The target is a DUF4129 domain-containing protein from Streptomyces, possibly a single domain of it.

Target sequence, whose residues are cited without a prefix: MALLLRALEEALCRYWQGRKPQLARCPPHAQALCLESYADPDTARRWSATWAGLSRACHYHGYELAPTHAELCAWRDDVERVIGALAPRTR

Starting antibody Fv, with heavy (H:) and light (L:) chains each numbered sequentially: VH: EVKLLESGPGLVQPSQTLSLTCTVSGFSLEYSLISWVRQPPGKGLEWIAAIIDDDNKFYNSALKSRLSINRDTSKSQVFLKMNSLQTEDTAIYFCTRDDDDQLGLYWGPGTMVTVSS VL: DIQMTQSPPSLSASLGDKVTITCQASQDIFDNLAWYQQKPGKAPRQLIRYASELALGTPSRFSGSGSGRDFSFSISNVASEDIASYYCLQDVDKITFGAGTKLEIK

Co-folded model of the target and the binder:
């Protein structure tokens, strides 16, 4: 969970590093807020929703059931989709 | 220590332009999200504008046509202008900074602005 | 913009009562909701973050719950220092506040 959260935040930082490096040093909420103006609105929404969901899972230690393999794969797949959408196009 | 301090004219007349300054210390303005929030007397809080940098400024949709937000990082200041003031713009105006945690805010003490003939 | 519908707009309570305030978001905000207390003439102070986590220095008689779109805030054993206005806040997008709830002691 924590590693997926860092991967998502790192992808956003890399996105800004390639476009407006100053923003990569801002807090994640500020980076995400700017994303709505630079990327398509669906990509910005998906980043924020995935980040908030992972952040919630990290804060709710009271639900200490280890995630199942299927749950881990679902979170990983969501993270990979969003990271892919933020990646620069090749060629 | 994070500090924010608002300053403004106090009393202004309708149709004039409000100019507010938020002076900050204890953090880098360059990498911060700064907002203005107002509160009319006896009423609720209303977020009105925010700035991250010169290219990333955000406004309350109902007020956008009257608002301009700017900053000067070398002076550690954020500026808000509001045109065409009316009596309903009477409020305490706060500047705030998002903390490193997404839900936390640092608040200034606020500055009262009265719009009256 | 995300609308926050806060209810009730005012409450009148006796000392020792339990009171409950609600907020409903116009879209899913997960647990990204804070509760702020504002005393007259003062800037707001955060009491609760992430829907249920007490901020540092918040007395345990304050509590919050909820996720998604529906959130509750409660004060058990209301005391005279709890006379204030209370606001929910979200920042998934641009910051928006509930309209506030004014708590009075009868």
């Amino acid at each position: 969970m924590a590693l997926l959260l860092r991967a998502l935040e790192e992808a956003l930082c890399r996105y800004w590093q390639g476009r407006k490096p100053q923003l990569a040093r801002c807090p994640p909420h500020a980076q995400a807020l700017c994303l709505e103006s630079y990327a398509d609105p669906d990509t910005a929404r998906r980043w924020s929703a995935t980040w908030a969901g992972l952040s919630r899972a990290c804060h709710y230690h009271g639900y200490e059931l280890a995630p199942t393999h299927a749950e881990l794969c679902a979170w990983r797949d969501d993270v990979e989709r969003v990271i892919g959408a933020l990646a620069p196009r090749t060629r | 220590e994070v500090k924010l301090l608002e300053s403004g004219p106090g009393l202004v007349q309708p149709s004039q332009t409000l100019s507010l300054t938020c002076t900050v210390s204890g953090f880098s303005l360059e990498y911060s999200l700064i907002s203005w929030v107002r509160q009319p007397p006896g009423k609720g809080l209303e977020w009105i504008a925010a700035i991250i940098d010169d290219d990333n400024k955000f406004y309350n949709s109902a007020l956008k046509s009257r608002l301009s937000i700017n900053r000067d990082t070398s002076k550690s200041q954020v500026f808000l202008k509001m045109n065409s003031l009316q009596t309903e713009d009477t409020a305490i105006y706060f500047c705030t900074r998002d903390d490193d945690d997404q839900l936390g805010l640092y608040w200034g003490p606020g500055t009262m602005v009265t719009v009256s003939s | 913009d995300i609308q926050m519908t806060q209810s009730p707009p005012s409450l009148s309570a006796s000392l020792g009562d339990k009171v409950t305030i609600t907020c409903q978001a116009s879209q899913d905000i997960f647990d990204n909701l804070a509760w702020y207390q504002q005393k007259p003439g003062k800037a707001p102070r955060q009491l609760i973050r992430y829907a249920s986590e007490l901020a540092l220095g918040t007395p345990s008689r304050f509590s919050g719950s909820g996720s998604g779109r529906d959130f509750s805030f409660s004060i058990s054993n209301v005391a005279s220092e709890d006379i204030a206005s209370y606001y929910c806040l979200q920042d998934v997008d641009k910051i928006t506040f509930g309209a506030g709830t004014k708590l009075e002691i009868k």

All structures and binding outcomes described here are computed predictions rather than measurements.

The first trial, H:L103P/L:Y50F, is inferior by the score to the starting design, which remains the baseline. In that design, L:Y50 in CDR-L2 rests against target H59, while H:L103 in CDR-H3 has no lasting contact with the target. The substitutions remove the tyrosine hydroxyl and restrict the heavy-chain loop with a proline. The variant cannot be placed on the target with confidence, so the cause is unresolved.

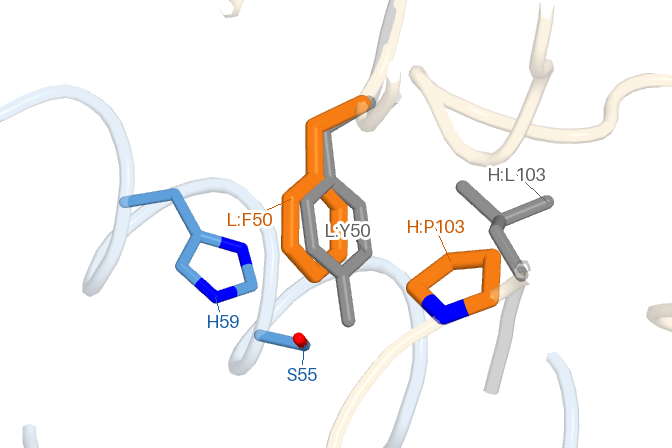
L:Y50F and H:L103P overlaid on the earlier design's pose near target S55 and H59, with old side chains gray, new ones orange and target residues blue. In every panel, a dashed line is a polar contact in that particular model; the discussion ignores those that don't recur across predictions.

H:Y31W/H:D55N is computed to be unfavorable. In the baseline, H:Y31 in CDR-H1 lies against target Q22 and R25 and hydrogen-bonds to R25, and H:D55 in CDR-H2 forms a salt bridge with K20. Tryptophan is bulkier and lacks the hydroxyl, while asparagine lacks the charge. Either could disturb the interface, but no reliable pose emerges to show how.

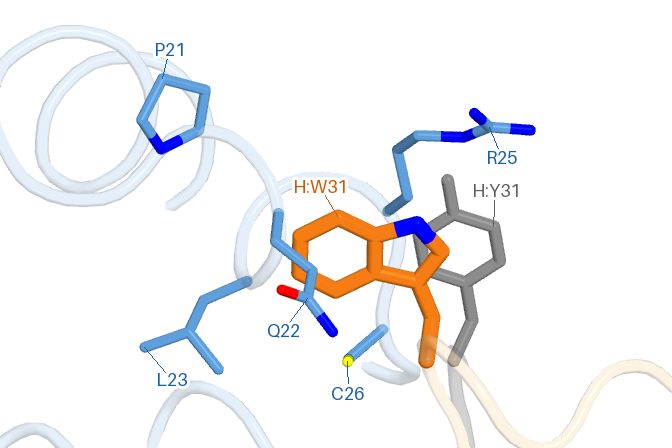
H:Y31W overlaid on the earlier design's pose beside target Q22, L23 and R25.

With H:L103P/L:V92I/L:D93S, the score is essentially unchanged, and the baseline stays. Neither H:103 nor L:92 engages the target steadily before or after. In CDR-L3, L:D93 makes a backbone hydrogen bond to target H29 but sits near the like charge of E36. Serine removes that charge and here also loses the bond, so the effects may cancel. The proline is tolerated in this combination.

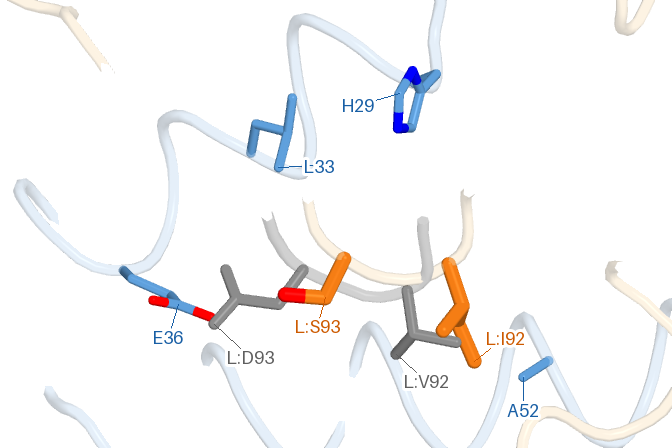
L:D93S and L:V92I with target H29, L33, E36 and A52.

The next trial, H:Y31V/H:N56W, is inferior by the score. Valine can reproduce neither the ring surface nor the hydroxyl that H:Y31 presents to target Q22 and R25. Tryptophan puts a large ring where the small H:N56 of CDR-H2 touches C34. Lost contact and crowding are both plausible, though the predicted pose is too uncertain to tell.

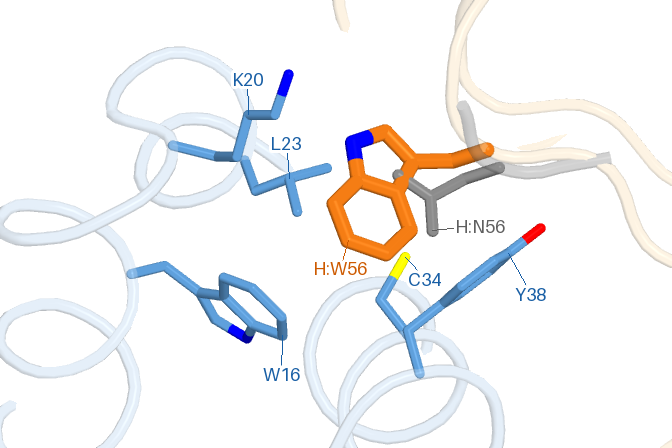
H:N56W among target W16, K20, L23, C34 and Y38.

H:N56D/L:D31Q is computed to be favorable and becomes the baseline. H:D56 keeps the contact with target C34 and adds a salt bridge to K20 and a hydrogen bond to Y38. Aspartate is about the size of asparagine, so it brings a complementary charge to the lysine without added bulk. In CDR-L1, L:D31 only rests against R56, whereas L:Q31 hydrogen-bonds to it, and L:S52 gains a bond to the same arginine. These polar contacts apparently outweigh the packing lost between H:I52 and C34 and between L:F30 and A52, although the share of each substitution is unknown.

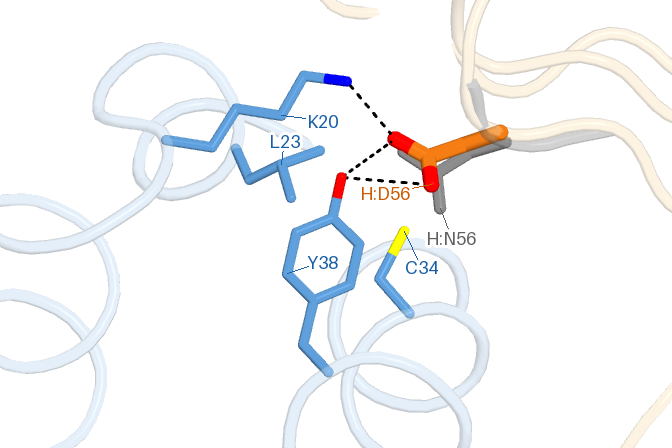
H:N56D with target K20, L23, C34 and Y38.

L:D91H/L:D93S comes out about level with the baseline and is not kept. Both CDR-L3 positions retain their backbone hydrogen bonds to target H29, as main-chain bonds can when the side chain changes. Histidine gives up the packing of L:D91 against H29, and serine removes the charge near E36, with no evident net effect.

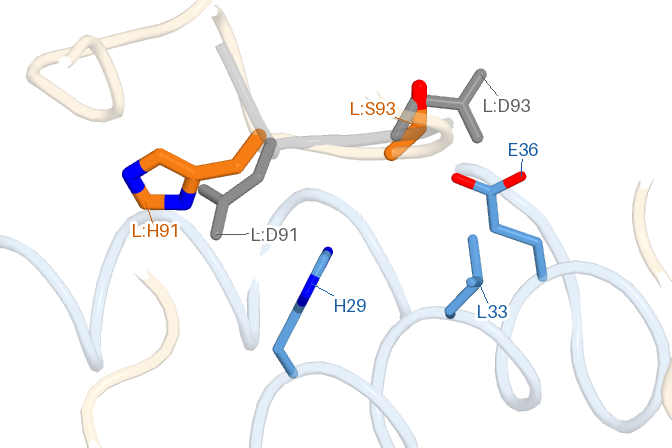
L:D93S and L:D91H near target H29, L33 and E36.

For H:Y31G/H:Q102D, the computed effect is unfavorable. Glycine only grazes target R25, C26 and P27, in place of the tyrosine's packing on Q22 and R25 and its hydrogen bond. In CDR-H3, H:Q102 lies against W51 in the baseline, but the shorter aspartate makes no stable contact. L:Q31 gains packing against R56, which does not compensate. Removing the whole tyrosine side chain looks the likelier cost, though the pair does not isolate it.

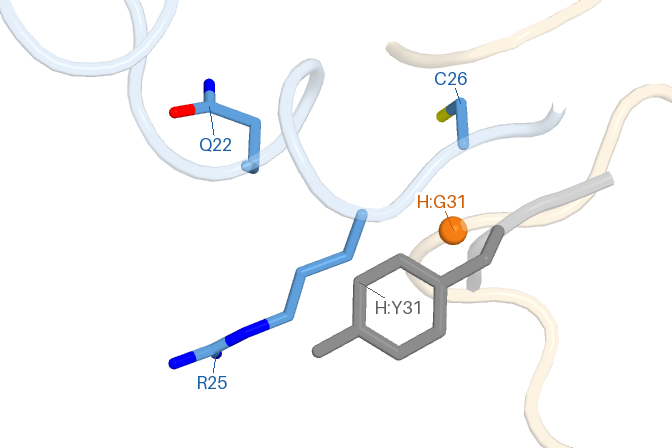
H:Y31G beside target Q22, R25 and C26.

H:F58N/H:D98N is far inferior by the score. In the baseline, H:F58 in CDR-H2 covers target L33, a hydrophobic contact for which a small polar amide is a poor replacement. H:D98 in CDR-H3 hydrogen-bonds to H29, and asparagine keeps its shape but changes its charge and bonding pattern. The variant has no dependable pose, so either or both could be responsible.

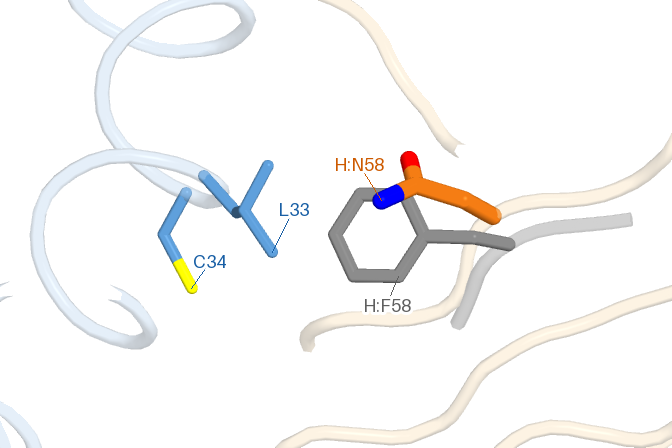
H:F58N next to target L33 and C34.

H:D98H/L:D91Y/L:V92A is computed to be unfavorable. H:H98 packs against target H29 without the aspartate's hydrogen bond. L:Y91 makes only glancing contact with H29, losing both packing and the backbone bond, and L:A92 drops the valine's marginal contact with S48. H29 therefore loses polar partners from both chains, which suggests that surrounding it with rings does not replace hydrogen bonding.

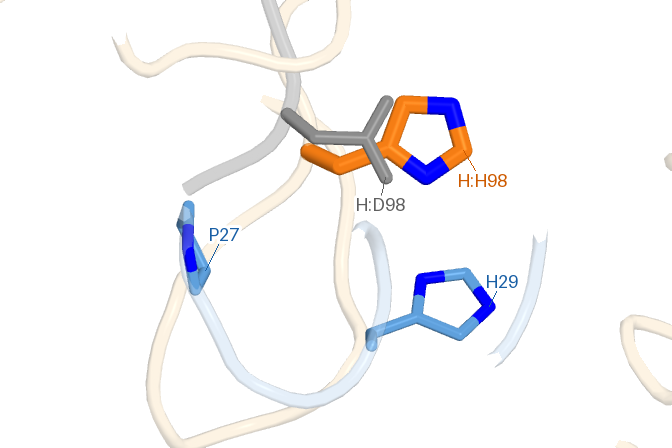
H:D98H with target P27 and H29.

H:Q102D/L:Y50F/L:D93S is superior by the score and is carried forward as the baseline. L:Y50 packs only against target R56 in the preceding baseline, whereas L:F50 lies across W51, A52, S55 and R56 and makes a backbone hydrogen bond to R56. Without a hydroxyl to accommodate, the ring may settle more closely onto this helix. Nearby, L:Q31 and L:N32 gain hydrogen bonds to the backbone of A49 and S48, respectively. H:D102 gives up the W51 contact, and L:S93 keeps the backbone bond to H29 while removing the charge near E36. Each substitution has already appeared in an inferior or neutral trial, so the benefit seems to depend on the combination or on the updated baseline.

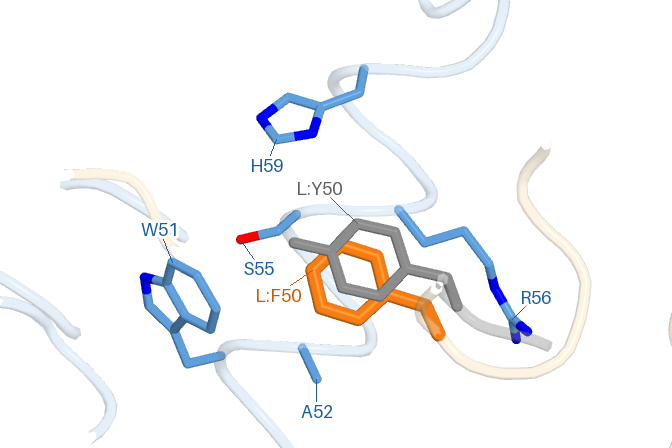
L:Y50F with target W51, A52, S55, R56 and H59.

The pair H:D102S/L:S52N is inferior by the score. H:S102 just brushes target W51, and L:N52 in CDR-L2 preserves the serine's hydrogen bond to R56. The clearer change is elsewhere, as L:Q31 and L:N32 lose their bonds to the backbone of A49 and S48. A small shift of the light chain along the helix could explain the result.

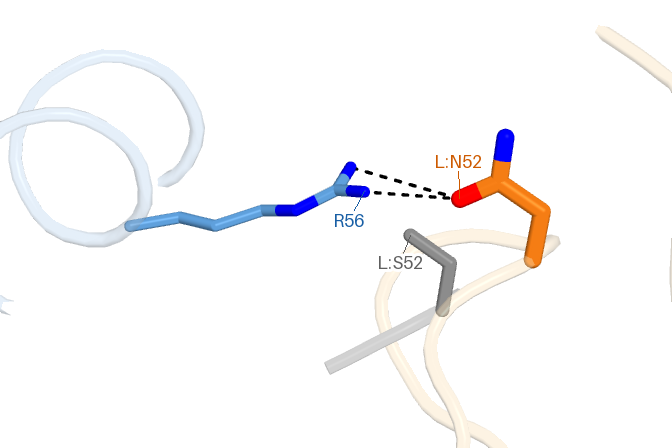
L:S52N beside target R56.

H:D102W/L:Q31F/L:R49K is also computed to be unfavorable. The tryptophan makes broad new contact with target P28, H29, A32, W47, S48 and W51. However, L:F31 loses the glutamine's bond to the A49 backbone and scarcely reaches R56, and L:K49 in the framework loses the arginine's faint contact with H59. The bonds from L:N32 to S48 and from H:D56 to Y38 also disappear. The added packing apparently does not make up for the lost polar network.

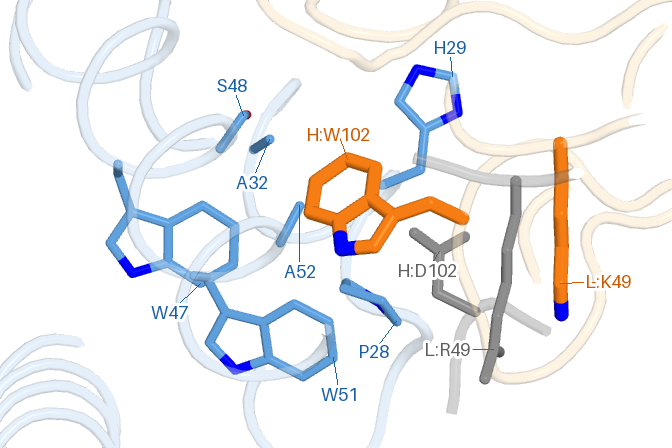
H:D102W and L:R49K with target P28, H29, A32, W47, S48 and W51.

By the score, H:Y31N/H:I52L is far inferior to the baseline. Asparagine can hydrogen-bond, but it lacks the reach and flat surface that H:Y31 offers target Q22 and R25. Leucine moves the side-chain branch where H:I52 in CDR-H2 meets A30. No trustworthy pose is available to separate these effects. Every variant replacing H:Y31 has been inferior, though always with a second substitution present.

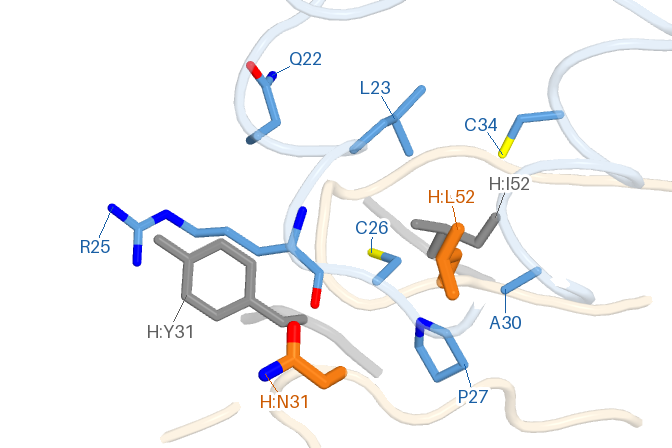
H:Y31N and H:I52L near target Q22, R25, A30 and C34.

H:L33F/L:I95V is computed to be strongly unfavorable. H:L33 in CDR-H1 fits against target H29, A30 and L33, but phenylalanine retains contact only with target L33. In CDR-L3, shortening L:I95 to valine removes its packing on H29. H:I52 regains C34 and L:D91 gains a hydrogen bond to H29, yet the CDR-L1 bonds to S48 and A49 are lost. The fit around H29 appears sensitive to side-chain shape, with effects that spread across the interface.

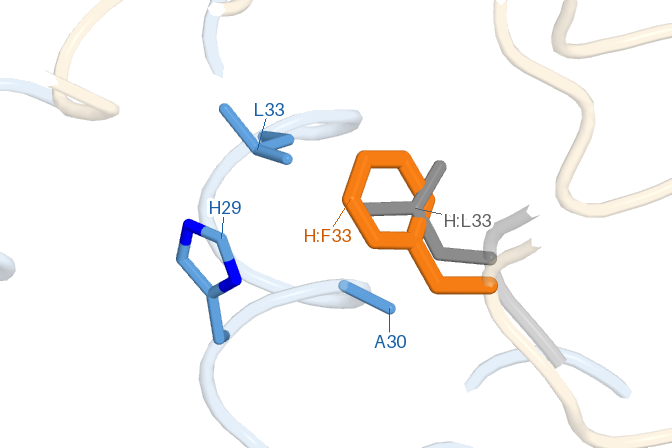
H:L33F against target H29, A30 and L33.

H:D54E/H:D55E is superior by the score and becomes the baseline. Both CDR-H2 side chains lengthen by a methylene and keep their charge. H:54 has no persistent target contact in either form, and H:E55 preserves the salt bridge with target K20. The extra reach may ease the geometry of that bridge, but the contacts themselves do not explain the gain.

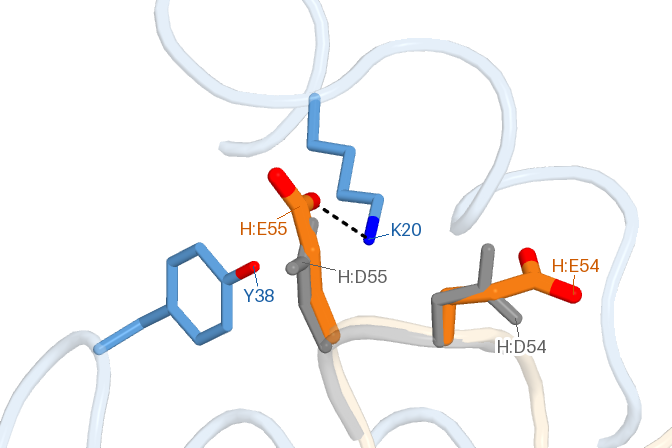
H:D55E and H:D54E near target K20 and Y38.

L:F30I/L:N32D/L:F50T is computed to be strongly unfavorable, and the baseline stands. L:I30 still packs against target A49, as the phenylalanine does. L:D32 loses the asparagine's hydrogen bonds to S48 and only skims S48 and A52, which fits the inability of a carboxylate to donate to a backbone carbonyl. L:T50 keeps only packing on R56 from the ring's broad footprint, and L:Q31 loses its contacts with A49, G53 and R56. Much of the light chain's modelled hold on this helix is gone.

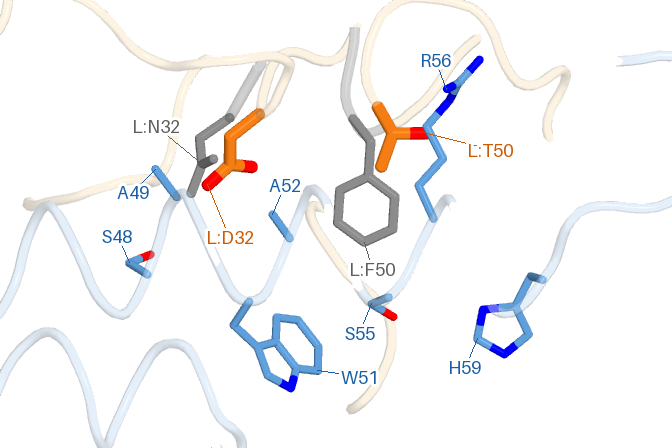
L:F50T and L:N32D along target S48, A49, W51, A52, S55 and R56.

The best design overall carries H:D54E/H:D55E/H:N56D/H:Q102D/L:D31Q/L:Y50F/L:D93S. It is far superior to the starting design by the score, and its interface is predicted with moderate confidence.

Final sequence: VH: EVKLLESGPGLVQPSQTLSLTCTVSGFSLEYSLISWVRQPPGKGLEWIAAIIDEEDKFYNSALKSRLSINRDTSKSQVFLKMNSLQTEDTAIYFCTRDDDDDLGLYWGPGTMVTVSS VL: DIQMTQSPPSLSASLGDKVTITCQASQDIFQNLAWYQQKPGKAPRQLIRFASELALGTPSRFSGSGSGRDFSFSISNVASEDIASYYCLQDVSKITFGAGTKLEIK

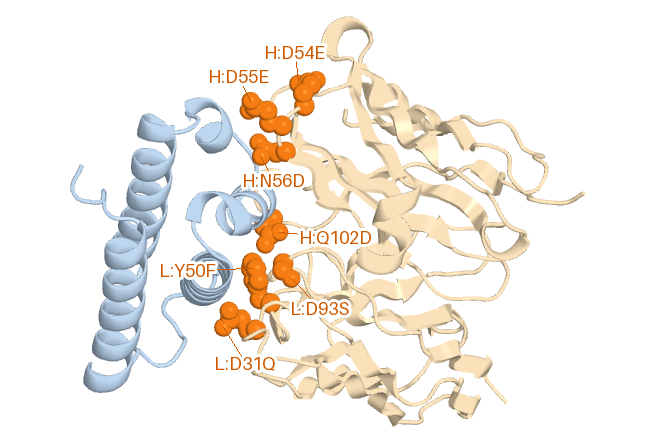
The whole final complex, with the target pale blue, the binder pale orange and side chains that differ from the start shown as orange spheres.

Because every trial combines substitutions, the preferences at individual positions are inferences. On the heavy-chain side, the predictions favor an acidic cluster around target K20, formed by H:D53, H:E55 and H:D56, with the last also bonding to Y38. They favor keeping tyrosine at H:31 against Q22 and R25, and the hydrophobic H:L33, H:I52 and H:F58 over target A30, L33 and C34. Target H29 appears best served by hydrogen bonds from H:D98 and the backbone at L:91 and L:93, with close aliphatic packing from H:L33 and L:I95.

Along the target helix from S48 to H59, the predictions favor phenylalanine at L:50, amide side chains at L:31 and L:32 that bond to the target backbone, and serine at L:52 facing R56. They weigh against combinations that remove the H:Y31 or H:F58 ring, put aromatic side chains at H:33 or H:98 beside H29, shrink L:F50, or gain packing at the expense of the CDR-L1 hydrogen bonds to S48 and A49.